Scientist: The target is a BON domain-containing protein from Ciceribacter: MPAERNAGTRSGDSREKTRDDALIADQVAAQLEQNPFLDPRSVSVSVEHRRVVLAGVVDTPEASLRAERDALSIEGVYACENRLEVGASESGRLRDG

The starting design is an 88-residue minibinder: SSRAKEIAKKLGIDEEDLEIIVRNAATKNVLEGGLSTKEIVELAVEDIKEKFPDAKFDDVEELKEYARETAKEIAKIVGWKWNEEDLN

This is the structural model for those sequences.
Amino acid sequence: MPAERNAGTRSGDSREKTRDDALIADQVAAQLEQNPFLDPRSVSVSVEHRRVVLAGVVDTPEASLRAERDALSIEGVYACENRLEVGASESGRLRDG
Amino acid sequence: SSRAKEIAKKLGIDEEDLEIIVRNAATKNVLEGGLSTKEIVELAVEDIKEKFPDAKFDDVEELKEYARETAKEIAKIVGWKWNEEDLN
Repeated sequence: MPAERNAGTRSGDSREKTRDDALIADQVAAQLEQNPFLDPRSVSVSVEHRRVVLAGVVDTPEASLRAERDALSIEGVYACENRLEVGASESGRLRDG
Repeated sequence: SSRAKEIAKKLGIDEEDLEIIVRNAATKNVLEGGLSTKEIVELAVEDIKEKFPDAKFDDVEELKEYARETAKEIAKIVGWKWNEEDLN
């Protein structure tokens, strides 16, 4: 089991944190593609400062929780803010723009 | 909630941050097949100390009760049954 511990990493280098965020976003997206509870095309992933934000629409509350679990399973994730809405796809009409 | 707001105030962190930290800890614990308030609190405390090193932990009993409530909500969502003995 490859365990990489960065104990004592105290660098405030924002470049390194930005690279980590991009890697986290890719890994979360890949994990969501393997999730049988949801359509990954309905979920948007953004990451900033190792904080994952999930947005979009899923069919069930369980799908929402399992998407959050997927994000939390990725190494380096500090938190997942779950903004997914649970709803029937047909009731998700676009707002008046 | 008012419970999360009071706990966050005592810890010296934002209410939203506390809610996210506890929800994330509870979601991980419940979906992994475990339901342990103690483990949820341990995960949440470690996370808070890492992110907010000045946080004050004078009394964790309110945090434990909030974690228990959060775990019950998540368990209901996934249809998982529990006994009060499981949530000690």

Where do they meet?

Colleague: The target offers a helix carrying Pro61, Glu62, Leu65, Glu68, Arg69 and Leu72, a loop with Tyr78, and strands bearing Arg51, Cys80 and Glu81. The binder's second helix lies across this site, its third reaches target Tyr78, and its fourth covers target Pro61, Glu62 and Leu65. Every structure and binding effect we discuss is a computational prediction, not a measurement.

Scientist: In the first round, should the binder mutations Arg23 to Trp and Ile77 to Ala be avoided?

Colleague: As a pair, yes: predicted binding drops. Binder Arg23, on the second helix, starts with a salt bridge to target Glu68, and binder Ile77, on the fourth, rests against target Pro61 and Leu65. The variant cannot be placed reliably, so its contacts are unknown. The starting design remains the running best.

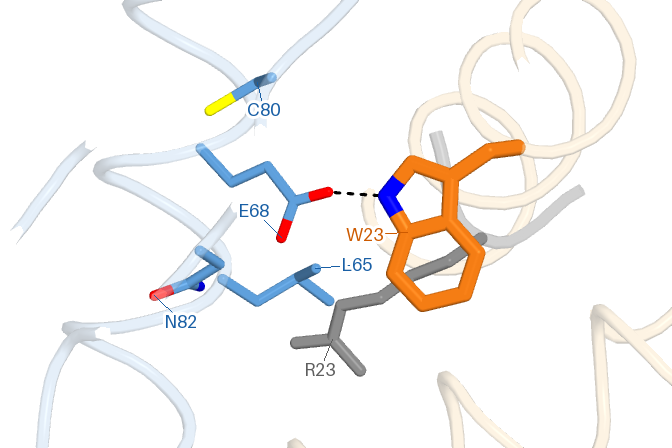
Binder Arg23 to Trp, with the old side chain gray, the new one orange, and target Leu65, Glu68, Cys80 and Asn82 blue. Here and below, any dashes link polar atoms that lie close in one sampled model; some don't hold up in repeat predictions, and the text doesn't count them.

Scientist: Is it true, as a labmate thinks, that Arg23 to Tyr with Leu31 to Tyr binds more poorly than the running best?

Colleague: Yes, the prediction agrees, and no dependable pose emerges. Besides removing the arginine, this replaces binder Leu31, which lies against target Leu65 and Arg69. A broad ring may fit there less well, but neither mutation is tested alone.

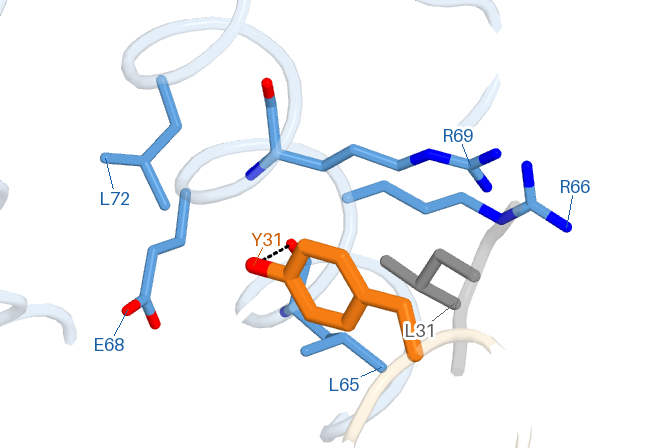
Binder Leu31 to Tyr, with target Leu65, Arg66 and Arg69.

Scientist: Can I order Val78 to Lys without worrying about losing binding?

Colleague: No, binding is expected to fall. Binder Val78, on the fourth helix, leans on target Glu62. Lysine might seem a natural partner for glutamate, yet the variant's placement is uncertain. Compact packing may matter more here than opposite charge.

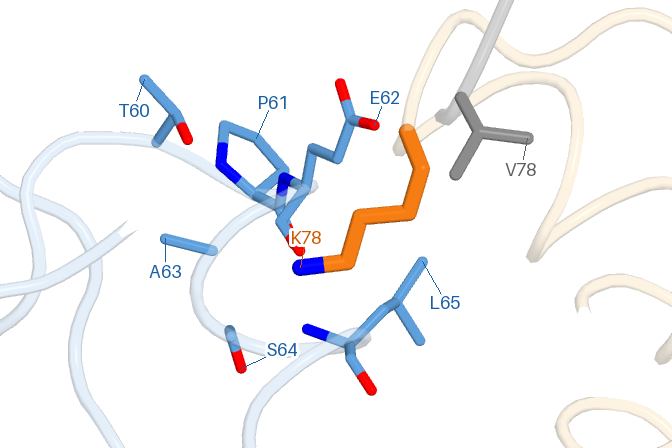
Binder Val78 to Lys, overlaid on the earlier pose, with target Pro61, Glu62 and Leu65.

Scientist: Should I avoid Glu32 to Lys with Ile77 to Val?

Colleague: Not necessarily; the pair is predicted to be neutral, and the running best stays. Binder Glu32 has a salt bridge with target Arg69, whereas the lysine finds no lasting partner. Binder Val77 still touches target Pro61 and Leu65. That suggests the bridge is dispensable and a smaller branched side chain suffices.

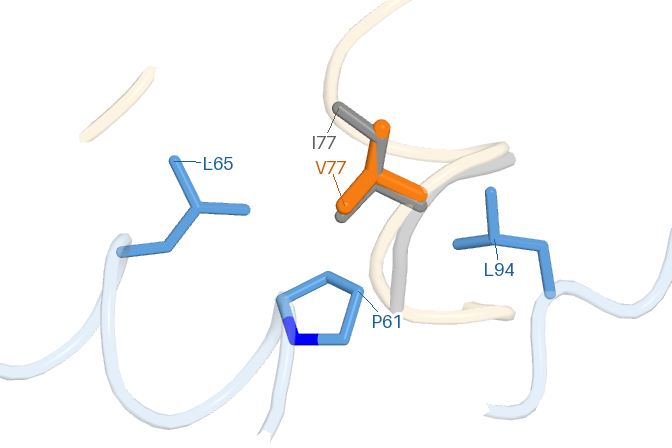
Binder Ile77 to Val, the old binder overlaid on the new pose, with target Pro61, Leu65 and Leu94.

Scientist: Does combining Ile20 to Lys, Lys51 to Met and Ile74 to Phe weaken binding, as my labmate suspects?

Colleague: Yes, computed binding is weaker. In the running best, binder Ile20 meets target Glu81, binder Ile74 meets target Leu65, and binder Lys51 lies along target Tyr78, hydrogen bonding to its backbone. Methionine's side chain cannot donate that bond, but without a trustworthy pose the cause stays open.

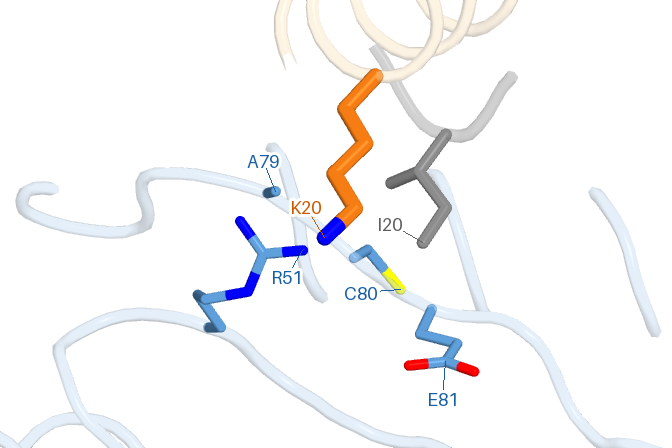
Binder Ile20 to Lys, with target Arg51, Ala79, Cys80 and Glu81.

Scientist: Can I safely order Ile20 to Tyr, Asn24 to Tyr and Glu32 to Trp together?

Colleague: No, predicted binding declines. Binder Asn24 hydrogen bonds to target Glu68 and the backbone of target Cys80 while nestling against target Leu72. Its small amide thus links the target's helix and strand, which a bulky ring probably cannot do. The variant has no clear pose, and any of its aromatics could contribute.

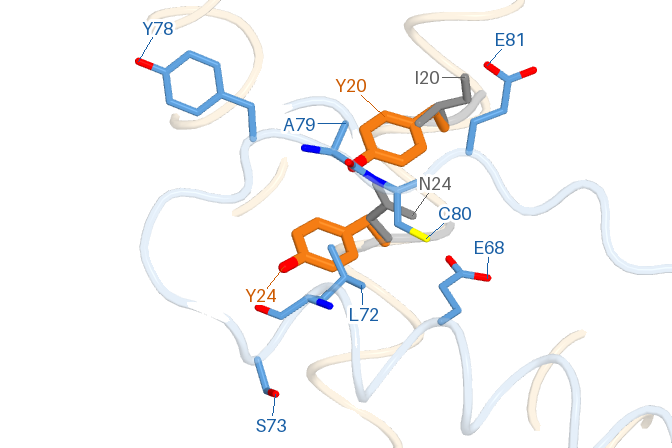
Binder Ile20 to Tyr and Asn24 to Tyr, overlaid on the earlier pose, with target Glu68, Leu72, Cys80 and Glu81.

Scientist: Should Arg23 to Gly with Thr27 to Ala be avoided?

Colleague: Yes, modelled binding drops. Both original binder residues contact target Glu68, the arginine by charge pairing and the threonine by packing. Trimming them removes surface, and glycine may loosen the helix, though there is no reliable complex to confirm either idea.

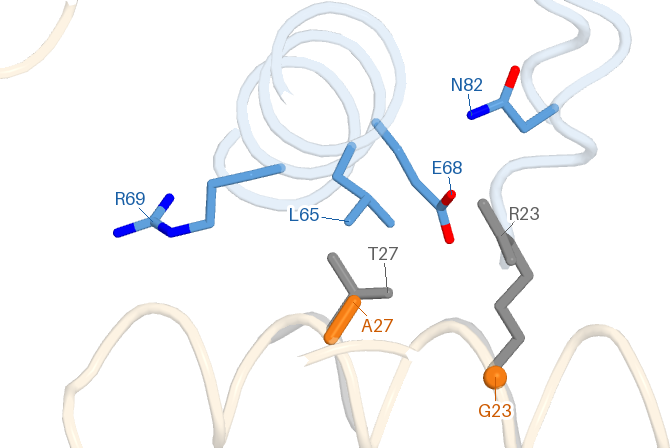
Binder Thr27 to Ala and Arg23 to Gly, overlaid on the earlier pose, with target Leu65, Glu68 and Arg69.

Scientist: Is it true that Asn24 to Leu, Thr27 to Lys and Val78 to Tyr together bind more poorly?

Colleague: Yes, that is the prediction, and the pose is unresolved. Leucine cannot reproduce binder Asn24's hydrogen bonds, while the other mutations put larger side chains where small ones meet target Glu68 and Glu62. Lost bonding and crowding are both plausible.

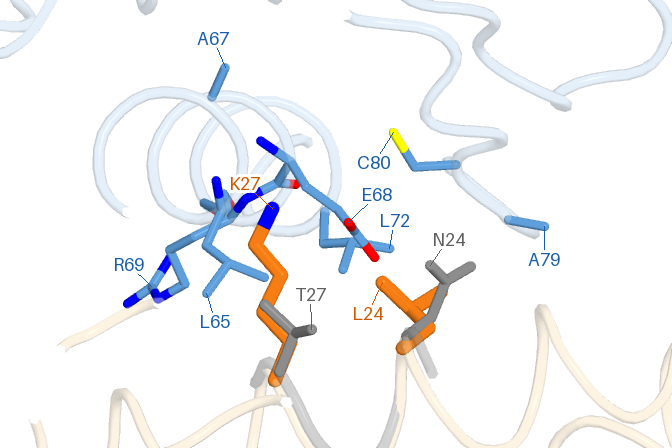
Binder Thr27 to Lys and Asn24 to Leu, overlaid on the earlier pose, with target Glu68, Leu72 and Cys80.

Scientist: Can I order Lys28 to Ile without losing binding?

Colleague: Yes, binding is predicted to improve, and this becomes the running best. On the binder's second helix, both side chains rest against target Leu72. Isoleucine may suit that nonpolar neighbor better, and it removes a positive charge near target Arg69.

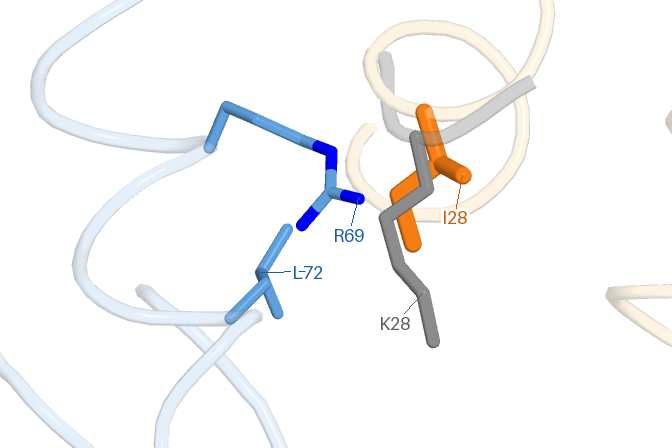
Binder Lys28 to Ile, with target Arg69 and Leu72.

Scientist: On that background, should I avoid Ile20 to Lys with Arg23 to Leu?

Colleague: Yes, predicted binding falls sharply. In the running best, binder Ile20 touches target Ala79 and Glu81, and binder Arg23 pairs with target Glu68. The mutations put charge at a packing position and remove a salt bridge. No credible pose results, and their effects cannot be separated.

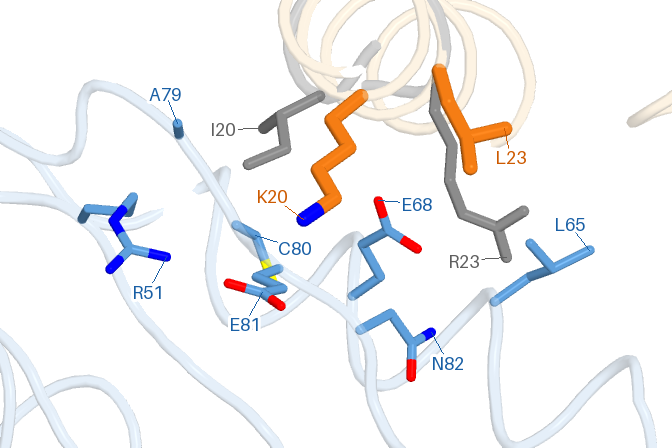
Binder Ile20 to Lys and Arg23 to Leu, with target Arg51, Glu68, Ala79 and Glu81.

Scientist: My labmate expects weaker binding from Asn24 to Ile, Thr27 to His and Ile28 to Tyr. Do you agree?

Colleague: Yes, the computed result is worse. Binder Asn24 and Thr27 both hydrogen bond to target Glu68 in the running best, and binder Ile28 covers target Leu72. Losing the amide and adding rings may spoil that fit, although the new arrangement is uncertain.

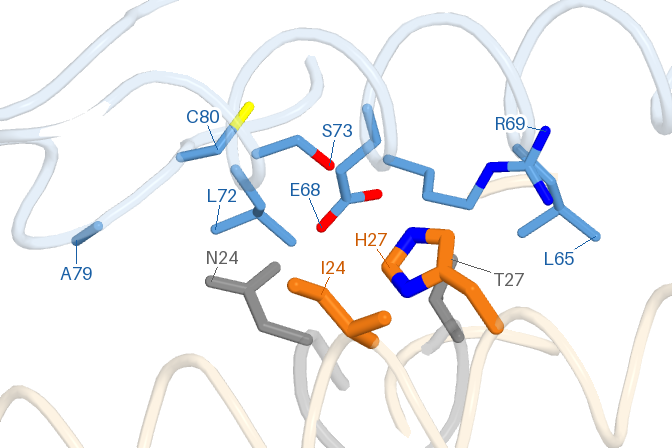
Binder Thr27 to His and Asn24 to Ile, with target Glu68, Leu72 and Cys80.

Scientist: Can I order Glu19 to Lys, Ile21 to Leu and Lys81 to Glu in the binder without risking binding?

Colleague: Yes, a large gain is predicted, making this the running best. None of the original residues steadily touches the target. Binder Leu21 now reaches target Tyr78 and Ala79, while binder Lys19 and Glu81 still lack steady partners. Elsewhere, binder Thr27 gains packing against target Leu65, binder Lys51 adds a backbone hydrogen bond to target Tyr78, and binder Glu32 loses its salt bridge. Leucine's different branching is an appealing explanation, but the charge swaps could also matter.

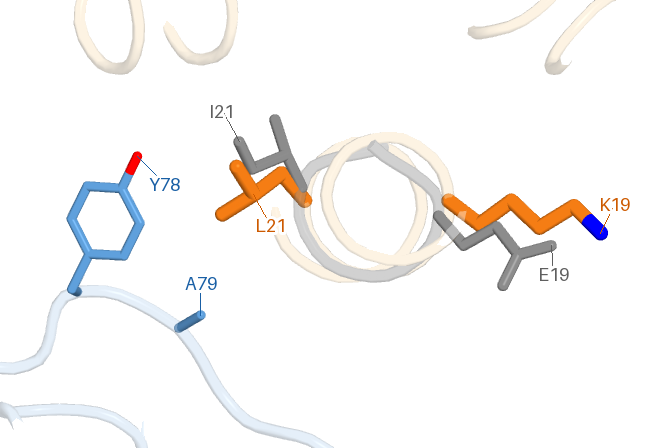
Binder Ile21 to Leu and Glu19 to Lys, with target Tyr78 and Ala79.

Scientist: Should the reversal, Ile28 to Lys, be avoided?

Colleague: Not necessarily; predicted binding is about the same, and isoleucine stays. The lysine loses steady contact with target Leu72. Perhaps that contact matters less now that the interface has grown elsewhere.

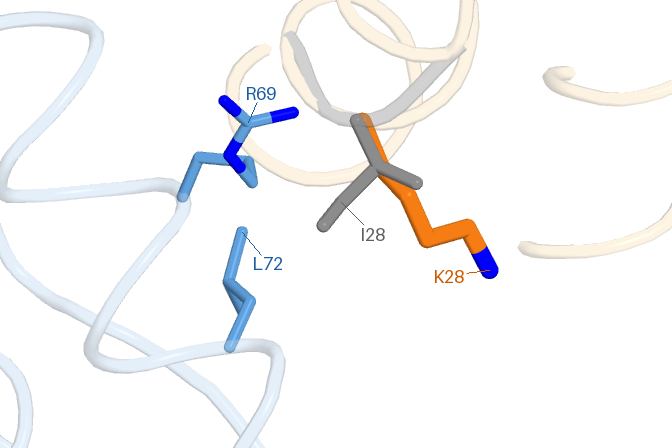
Binder Ile28 to Lys, with target Arg69 and Leu72.

Scientist: Is it true that Ile20 to His binds more poorly than the running best?

Colleague: Yes, far more poorly in the prediction. Histidine sits against target Glu81 just as isoleucine does, so the contacts don't explain the loss. The position may need isoleucine's nonpolar, branched shape.

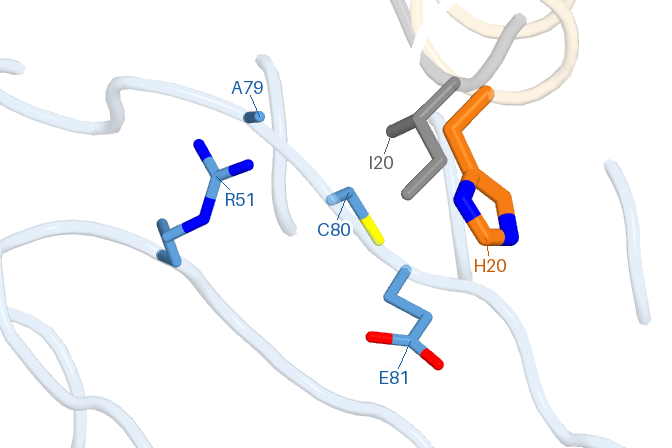
Binder Ile20 to His, with target Arg51, Ala79, Cys80 and Glu81.

Scientist: Could I order Arg23 to Lys, Asn24 to Trp and Lys51 to Phe and keep binding?

Colleague: No, a steep drop is expected, with no convincing pose. Lysine retains the charge that pairs with target Glu68, but the aromatics replace side chains that hydrogen bond to the target backbone at Cys80 and Tyr78. Such bonds need precise geometry, so losing them may be costly.

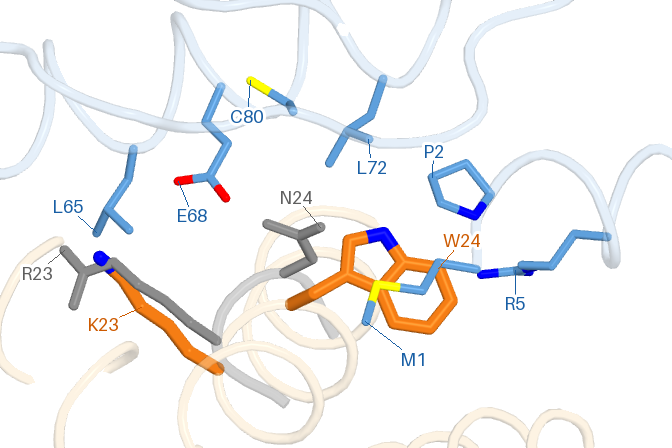
Binder Asn24 to Trp and Arg23 to Lys, with target Leu65, Glu68, Leu72 and Cys80.

Scientist: Should Arg23 to Asn with Phe52 to Leu be avoided?

Colleague: No, it boosts predicted binding and becomes the running best. Binder Asn23 only grazes target Glu68, with no salt bridge. The binder's loop residue 52 brushes target Tyr78 before and after, and binder Leu21 loses contact with target Ala79. These contacts don't account for the gain, but the arginine is evidently not essential here.

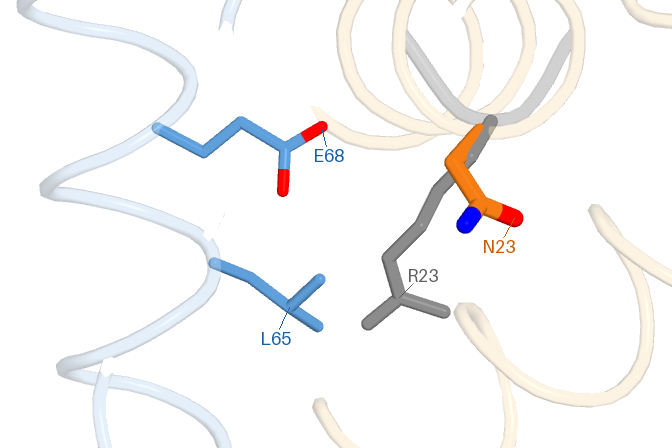
Binder Arg23 to Asn, with target Leu65 and Glu68.

Scientist: Does the combination of Asn24 to Tyr, Leu31 to Phe and Leu52 to Tyr bind more weakly, as my labmate thinks?

Colleague: Yes, modelled binding is much weaker, and the placement is unreliable. Rings replace binder Asn24's bridging amide, binder Leu52's light touch on target Tyr78, and binder Leu31, which now fits against target Leu65, Arg66 and Arg69. Crowding is possible, but no single mutation can be blamed.

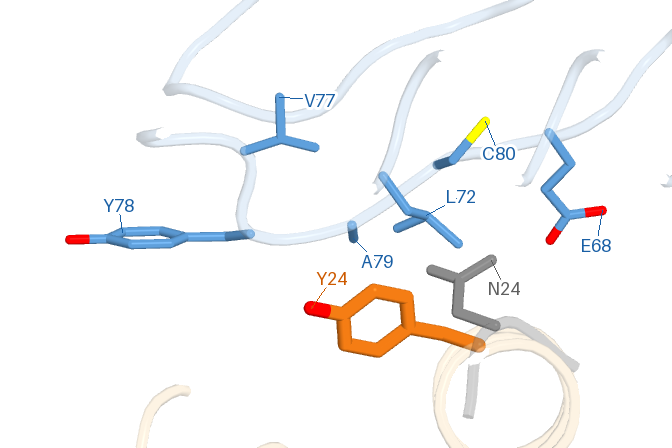
Binder Asn24 to Tyr, with target Glu68, Leu72, Tyr78 and Cys80.

Scientist: Can I order Ile28 to Val without worry?

Colleague: Yes, binding is predicted to hold steady, and the running best is unchanged. Valine is one carbon smaller but still reaches target Leu72.

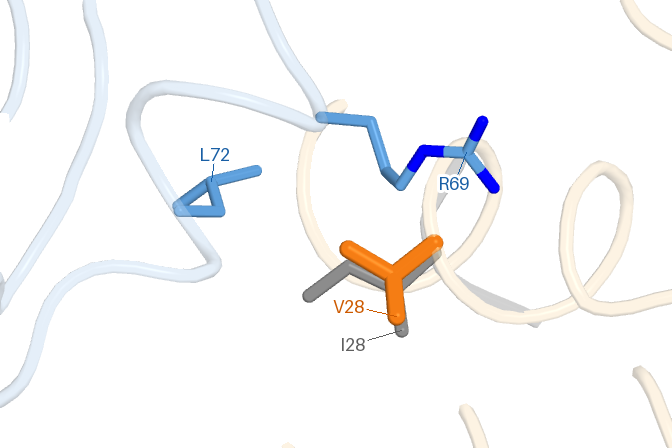
Binder Ile28 to Val, with target Arg69 and Leu72.

Scientist: Which design is best overall?

Colleague: The one carrying binder mutations Glu19 to Lys, Ile21 to Leu, Arg23 to Asn, Lys28 to Ile, Phe52 to Leu and Lys81 to Glu. Its interface is modelled with confidence, and its predicted binding is far better than the starting design's. Its sequence is: SSRAKEIAKKLGIDEEDLKILVNNAATINVLEGGLSTKEIVELAVEDIKEKLPDAKFDDVEELKEYARETAKEIAKIVGWEWNEEDLN

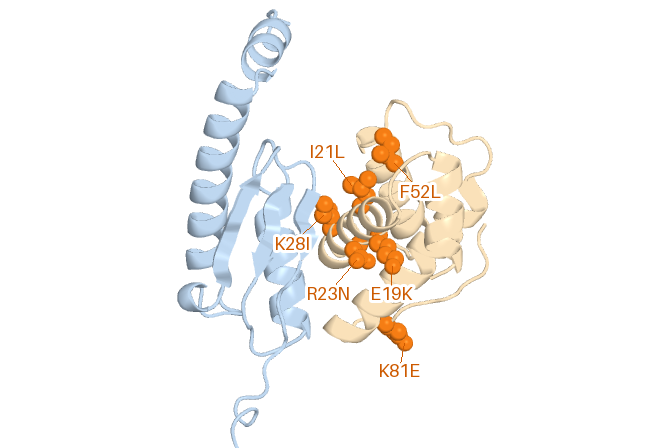
The whole final complex, with the target pale blue, the binder pale orange, and side chains that differ from the start as orange spheres.

Scientist: So what does this target want from a binder?

Colleague: The predictions favor modest aliphatic side chains along the binder's second helix: Ile20 against target Glu81, Leu21 against target Tyr78, and Leu31 against target Leu65, Arg66 and Arg69. Isoleucine or valine at binder position 28 suits target Leu72, though that position can be forgiving. On the fourth helix, binder Ile74, Ile77 and Val78 cover the target's Pro61, Glu62 and Leu65 patch.

They also favor well-placed polar groups: binder Asn24 between target Glu68 and the Cys80 backbone, small binder Thr27 beside it, and binder Lys51 at target Tyr78, although these are only ever mutated alongside other residues. Binder Asp17 pairs with target Arg51 but is untested, while the salt bridges from binder positions 23 and 32 appear optional.

The predictions argue most directly against histidine at binder position 20 and lysine at 78, and they disfavor every tested combination that replaces binder Asn24 or puts a ring at binder position 31.